Researcher: A tryptophan on a helix near the end of the target chain has several binder side chains gathered around it. The target is a nucleotidyltransferase from Actinomycetes, and the design is a 73-residue minibinder.

Target sequence: MTFSPFSGADRLLTDSAGLFATLTGLGLPRGSYVICGSAALYVRGLRERIGDLDVLATGPAWRIAATLGAPRPAPSGYGLAIHHPAVPIEFVDRWTPGWCTDHLIESADVIDGLPFMRLACVLAWKEAARRPKDVPDIAAVHRLRRMWTGR

Starting binder: SLDPNQFSERQRELVRRFIARQKRNGVKLSDPKNADEAREALAEFVIGLSAADRKLMAPVVKNEEFIRFLRLF

Structure prediction before any mutation:
Amino acid sequence: MTFSPFSGADRLLTDSAGLFATLTGLGLPRGSYVICGSAALYVRGLRERIGDLDVLATGPAWRIAATLGAPRPAPSGYGLAIHHPAVPIEFVDRWTPGWCTDHLIESADVIDGLPFMRLACVLAWKEAARRPKDVPDIAAVHRLRRMWTGR
Amino acid sequence: SLDPNQFSERQRELVRRFIARQKRNGVKLSDPKNADEAREALAEFVIGLSAADRKLMAPVVKNEEFIRFLRLF
């Protein structure tokens, strides 16, 4: 029954069931993609909501993404990006310089039937980037790790 | 002694995933070098799960008999 009074448009943007359902409906082949970014925290209960999905894709998954729109230079300046025409899902063919795409995909954690970037990799990327929006995410991961490992 | 029926089917599946990941990474928990790290390794695996699965795995991580059992691998 609880609503956020600031979330009219946010309901559409934070409908994670719709984002994940749309992604699942594409039928992306296993082993050719991994869900990155804040969605990888969301699925682990470290964020209450997300507004988009970032998907690292190669091979068959990339080819399916390319049927959705033309690849353009990624906003990061690294690799190519394709934006889903209907929902805020972005596919990229490279995640970050120096990181192996195949290793990120191969090492994925499968959660609720979908592949997500390993938490350690999400943390490492955010610690290197250290954007203001990453500070709470980094803190949440360290808090969880401390609770379970005592470190 | 460890009774496998004390754990649910989901808990057992997650343990199998953990063991498989250790083997894939070339880690033998029975190696004396790794023996003191078994609980820590399992905890690191567990923090990467969904919130629901982490809750399910809490009693497994705390089970000293199970932690000793892991050191056979």

How do they meet?

Modeller: All the structures and binding effects here are computed, and none is measured. That tryptophan is W148. It touches the binder's A43, V46 and I47 on helix 2, and R54, A58 and V61 on helix 3. Binder R21 and E44 form salt bridges with target D109 and R145, respectively.

Researcher: Binder N25, on helix 1, has no steady contact with the target. Is N25D bad news for binding?

Modeller: No, the prediction is good news, and this mutant becomes the working design. D25 forms a salt bridge with target R118, and binder I47 now also reaches target L119. The acid probably offsets the repulsion between R118 and the binder's nearby R21.

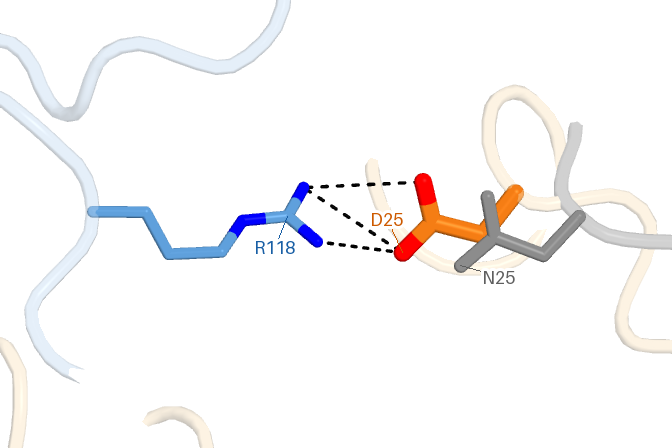
N25D beside target R118, with the old side chain gray, the new one orange and target residues blue. Throughout, dashed lines are the polar contacts of just the one model drawn; the text follows the consensus of the predictions, so the two can differ.

Researcher: Imagine a mutant with R21F, D25G and R54L. R21 and D25 bridge to target D109 and R118, while R54 hydrogen-bonds to the target's R44 backbone and lies against L144 and W148. How would affinity compare?

Modeller: Predicted affinity is far lower, and no reliable bound arrangement emerges. None of the replacements can make those polar side-chain contacts, a plausible cause, though the blame can't be divided.

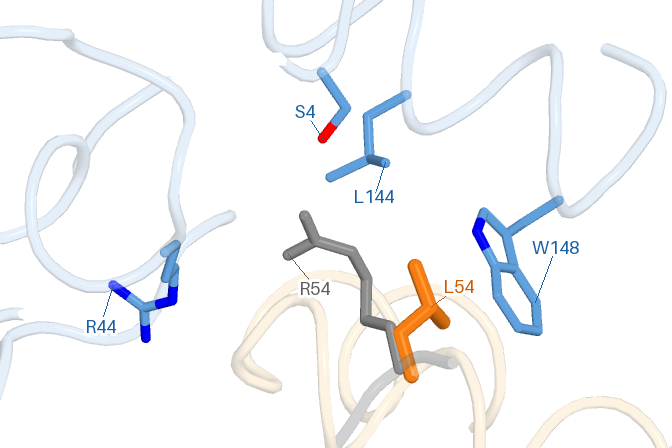
R54L laid onto the earlier design's pose, with target S4, R44, L144 and W148.

Researcher: Does a mutant with D25E, A51P and K55E gain or lose affinity? D25 pairs with target R118. On helix 3, A51 touches target S7 and K55 has no steady partner.

Modeller: Neither; predicted affinity is about unchanged, so the working design stays. E25 keeps the salt bridge, suggesting either acid can serve. P51 rests against target R44, and E55 finds no partner.

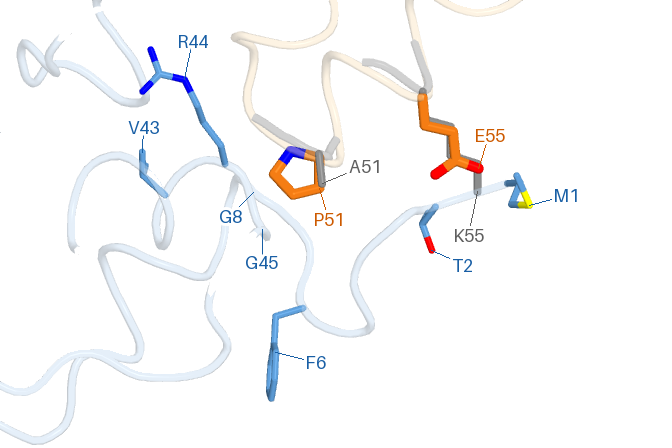
A51P and K55E, with target residues including F6, V43, R44 and G45.

Researcher: Is binding better after R24A, A35N and A58R? R24 grazes target E106, A35 on helix 2 has no steady contact, and A58 sits against W148.

Modeller: Better, yes, in the prediction, and all three swaps enter the working design. A24 and N35 make no lasting contact, while R58 lies against W148. A longer side chain may cover more of the ring, but no swap can be credited individually.

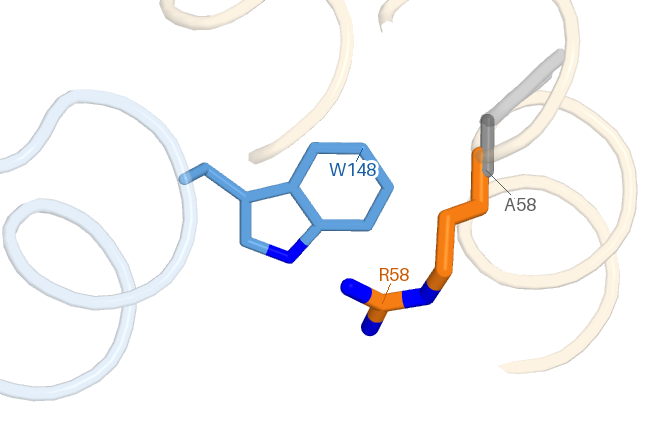
A58R beside target W148.

Researcher: Classify R21A with R54Y and R58I as affinity-enhancing, affinity-reducing or neutral. R21 bridges to target D109. R54 bonds to the backbone of target P5 and R44 and touches L144 and W148, and R58 also touches W148.

Modeller: Strongly affinity-reducing, as modelled, with no dependable pose. Hydrophobic side chains might seem suited to a tryptophan, but arginine offers both a long packing surface and hydrogen-bond donors. Losing that pairing may matter, though three arginines go at once.

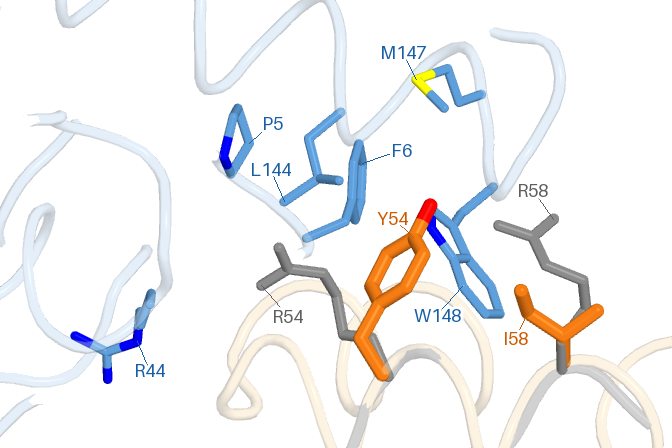
R54Y and R58I laid onto the earlier design's pose, with target residues including P5, R44, L144 and W148.

Researcher: Do R21D, D25T and A52L make the binder stickier? R21 and D25 hold the bridges to target D109 and R118, and A52 brushes target S7 and G8.

Modeller: No, it is predicted to be much less sticky. None of the new residues holds a target contact. Both helix 1 bridges vanish, and an acid at 21 could repel D109. Since R54 is retained, this points to the charged pair mattering in its own right, although A52L may contribute.

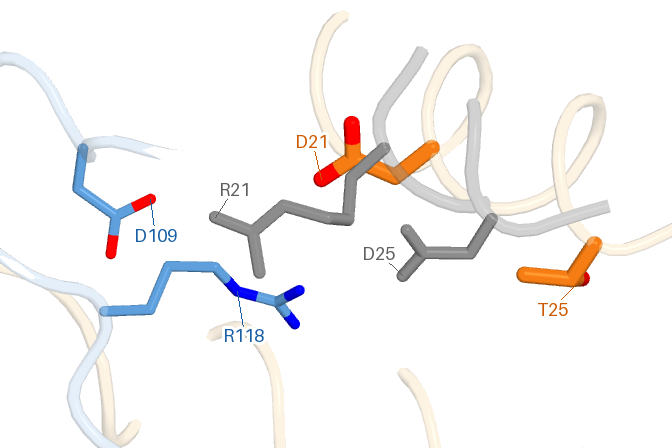
R21D and D25T, with target D109 and R118.

Researcher: S50, in the loop between binder helices 2 and 3, only skims target V43, R44 and I111. Is S50I bad news?

Modeller: Yes, very bad news for predicted binding: this swap alone leaves no trustworthy pose. Serine's light contacts don't explain that. A branched side chain may not fit, or the turn may need serine's hydroxyl to cap helix 3.

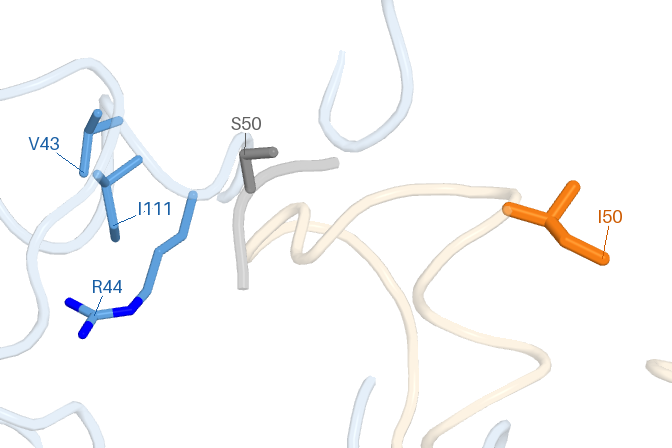
S50I laid onto the earlier design's pose, with target V43, R44 and I111.

Researcher: I47 nestles against target L119, L144, R145 and W148. How would a version differing only by I47V compare?

Modeller: Its computed affinity is lower than the working design's. V47 keeps the other contacts but loses L119. Binder R21 gains a bond to the target's S107 backbone and E44 touches T149, apparently without compensating. Isoleucine's extra carbon seems to help fill this hydrophobic hollow.

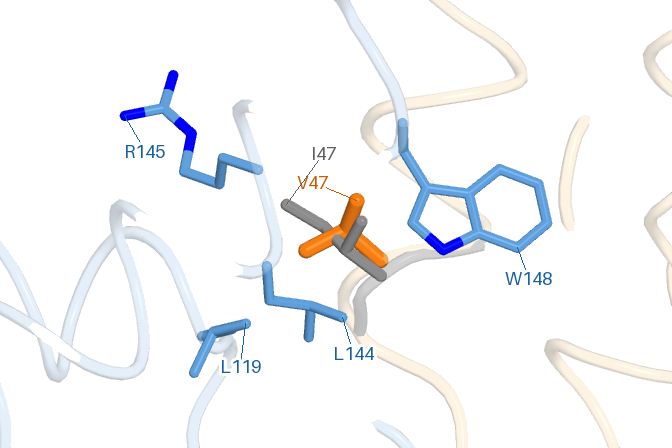
I47V among target L119, L144, R145 and W148.

Researcher: R58 lies against target W148. Tell me whether R58E gains or loses affinity.

Modeller: Neither; the prediction is about level, and R58 stays. E58 also lies against W148. Since reversing the charge matters so little, the contact probably relies on the side chain's carbon portion, with no special need for a positive charge over the ring.

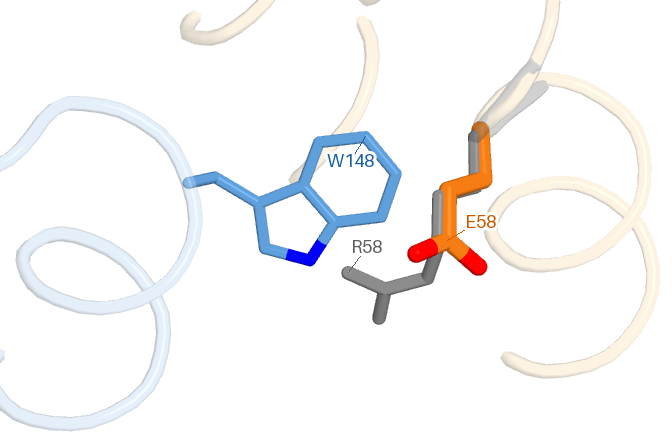
R58E beside target W148.

Researcher: Is binding better after A24K, P32A and E40K? A24 and the loop residue P32 have no steady contacts. E40, on helix 2, touches target T149 and forms a salt bridge with R151.

Modeller: No, it is predicted to be far worse. K40 loses those contacts, and A32 makes none. K24 touches target E106 and bonds to its backbone, while R21 bonds to the S107 backbone. The lost bridge is one suspect, but K24 could also shift how helix 1 sits. New hydrogen bonds evidently don't guarantee a gain.

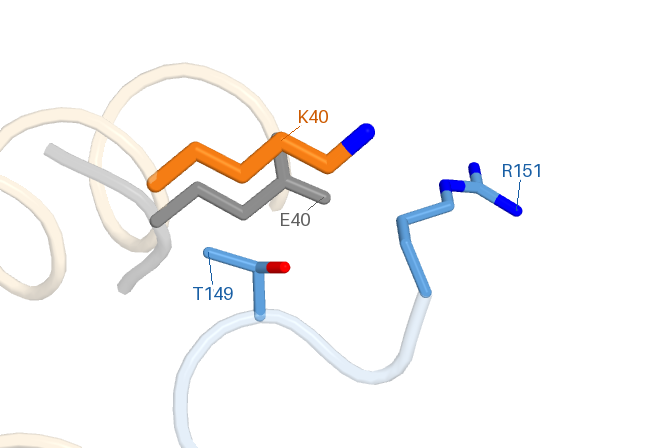
E40K, with target T149 and R151.

Researcher: How would you classify G48Q with S50M and R54F? G48's backbone bonds to target R44, and S50 skims V43, R44 and I111. R54 bonds to the P5 and R44 backbone and touches L144 and W148.

Modeller: Sharply affinity-reducing in the prediction, with no convincing placement on the target. Two small residues grow and R54's donors disappear, so crowding and lost hydrogen bonds are both plausible.

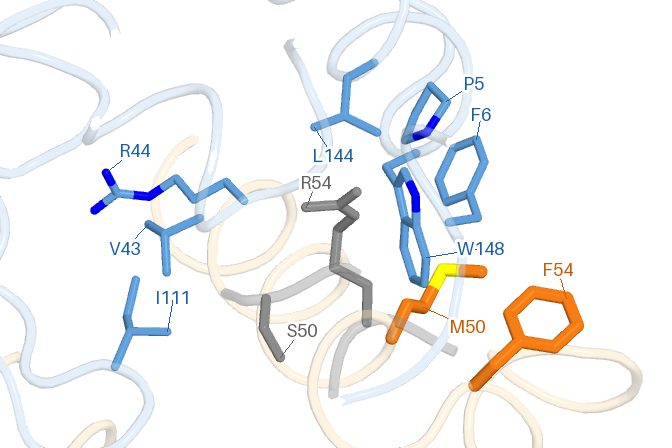
R54F and S50M laid onto the earlier design's pose, with target residues including V43, R44, I111 and W148.

Researcher: Do P32A, A51P and A52K make it stickier? P32 has no steady partner, A51 now touches target F6, and A52 brushes S7 and G8.

Modeller: Yes, stickier as modelled, and this becomes the working design. P51 rests on target S7 and R44, and R21 bonds to the S107 backbone. A32 and K52 have no steady contacts. Proline can suit the start of a helix and may steady helix 3, but A51P also appeared in a neutral mutant, so the credit remains uncertain.

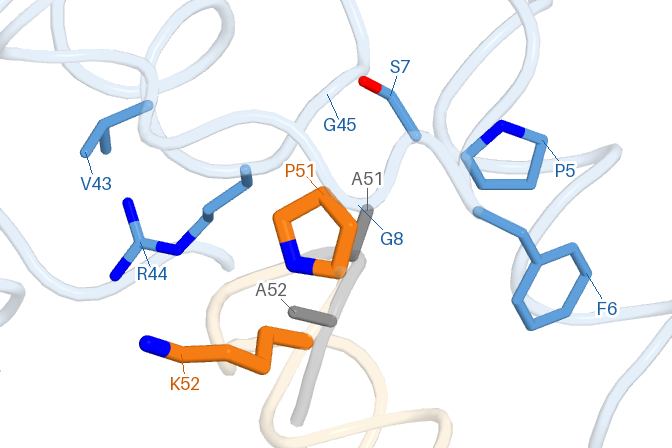
A51P and A52K, with target residues including F6, S7 and R44.

Researcher: Is the combination of N5S, E40K and K55E bad news? N5, in a loop, and K55 have no steady contacts, while E40 touches target T149 and bridges to R151.

Modeller: Neither good nor bad in the prediction, so the swaps aren't kept. S5 has no partner and E55 grazes W148. K40 touches T149 but sits near the like charge of R151. That bridge seems dispensable here, which weakens the case for blaming the earlier drop on E40K alone.

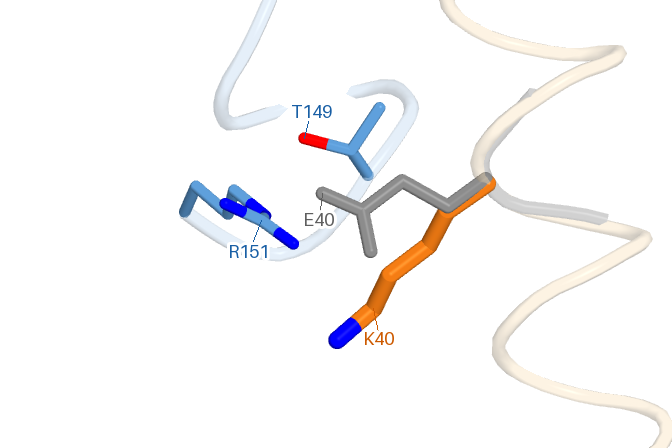
E40K beside target T149 and R151.

Researcher: K62, on helix 3, has no steady target contact. Imagine changing only that, with K62D. How would affinity compare?

Modeller: Predicted affinity is comparable, and K62 stays. D62 has no partner either, which probably explains the tolerance. Binder P51 picks up a contact with target G45, to no evident benefit.

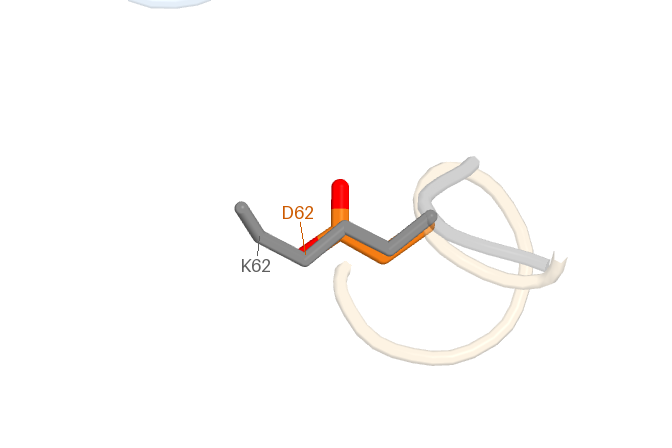
K62D, with no target residue close enough to be drawn.

Researcher: K55 has no steady partner in the working design. Does K55E by itself gain or lose affinity?

Modeller: Neither, as computed, and it isn't carried forward. E55 also makes no lasting contact, so the target seems indifferent to the charge here.

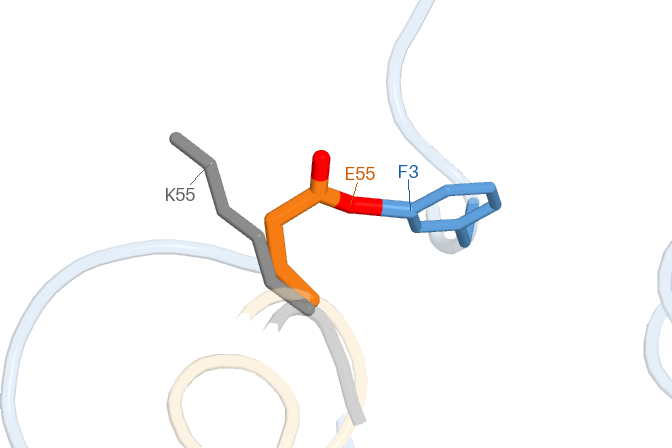
K55E, with target F3.

Researcher: Is binding better after D25Y, G48H and K52G? D25 bridges to target R118, G48's backbone bonds to R44, and K52 has no steady contact.

Modeller: No, the modelled binding is far worse. H48 keeps the backbone bond, touches target R118 and L119, and bonds to R118 and the A120 backbone. But Y25 only grazes R118, G52 has no partner, and binder E44 stops packing against R145. The lost bridge, crowding by histidine or a helix loosened by glycine could each outweigh the added contacts.

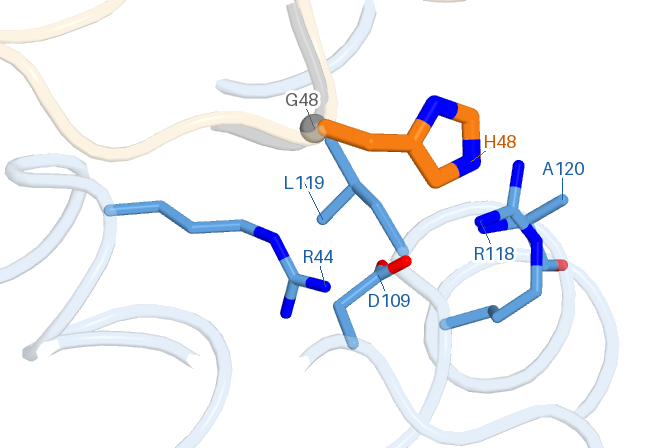
G48H, with target R44, D109, R118, L119 and A120.

Researcher: Classify P4L with E40K and K55E. The loop residue P4 and K55 have no steady contacts, and E40 touches target T149 and bridges to R151.

Modeller: Neutral in the prediction, so the working design stands. L4 has no partner, E55 brushes W148, and K40 touches T149 without the bridge. Again, the pairing with R151 appears optional in this setting.

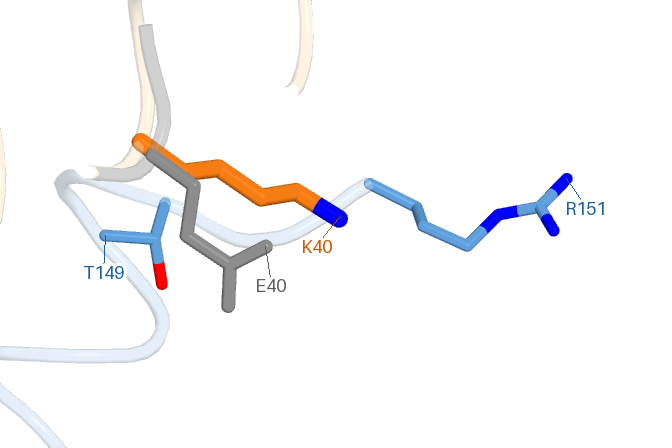
E40K near target T149 and R151.

Researcher: Which design comes out best overall?

Modeller: The one carrying R24A, N25D, P32A, A35N, A51P, A52K and A58R. Its predicted binding is far better than the starting design's, and its interface is modelled with confidence.

Final binder: SLDPNQFSERQRELVRRFIARQKADGVKLSDAKNNDEAREALAEFVIGLSPKDRKLMRPVVKNEEFIRFLRLF

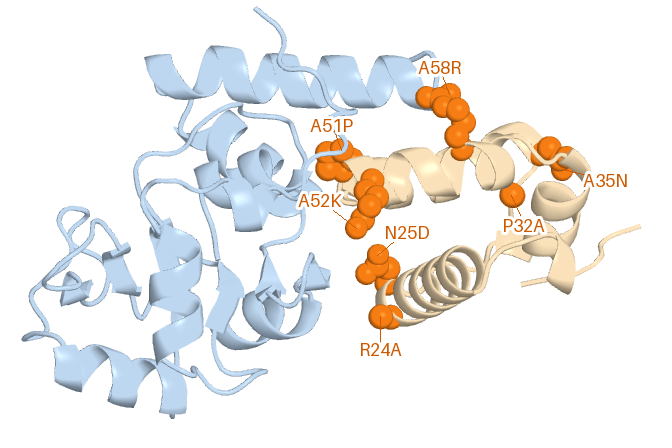
The whole final complex, with the target pale blue, the binder pale orange and side chains that differ from the start as orange spheres.

Researcher: What does this target want from a binder?

Modeller: The predictions favor enclosing target W148 with binder A43, V46, I47, R54, R58 and V61. Position 47 does better with isoleucine, which reaches target L119, than with valine, while 58 accepts a long side chain of either charge. Helix 1 is best served by arginine at 21, facing target D109, and an acid at 25, facing R118. Binder E44 pairs with R145, though it is never varied.

They also favor arginine at 54, combining packing with hydrogen bonding, and small residues at 48 and 50, near target R44, with proline fitting at 51. Avoid bulk at 48 and 50, hydrophobic replacements at 54, and stripping the charges from 21 and 25, bearing in mind that of these only S50I is tested alone. Charge reversals at 55 and 62 offer no predicted gain.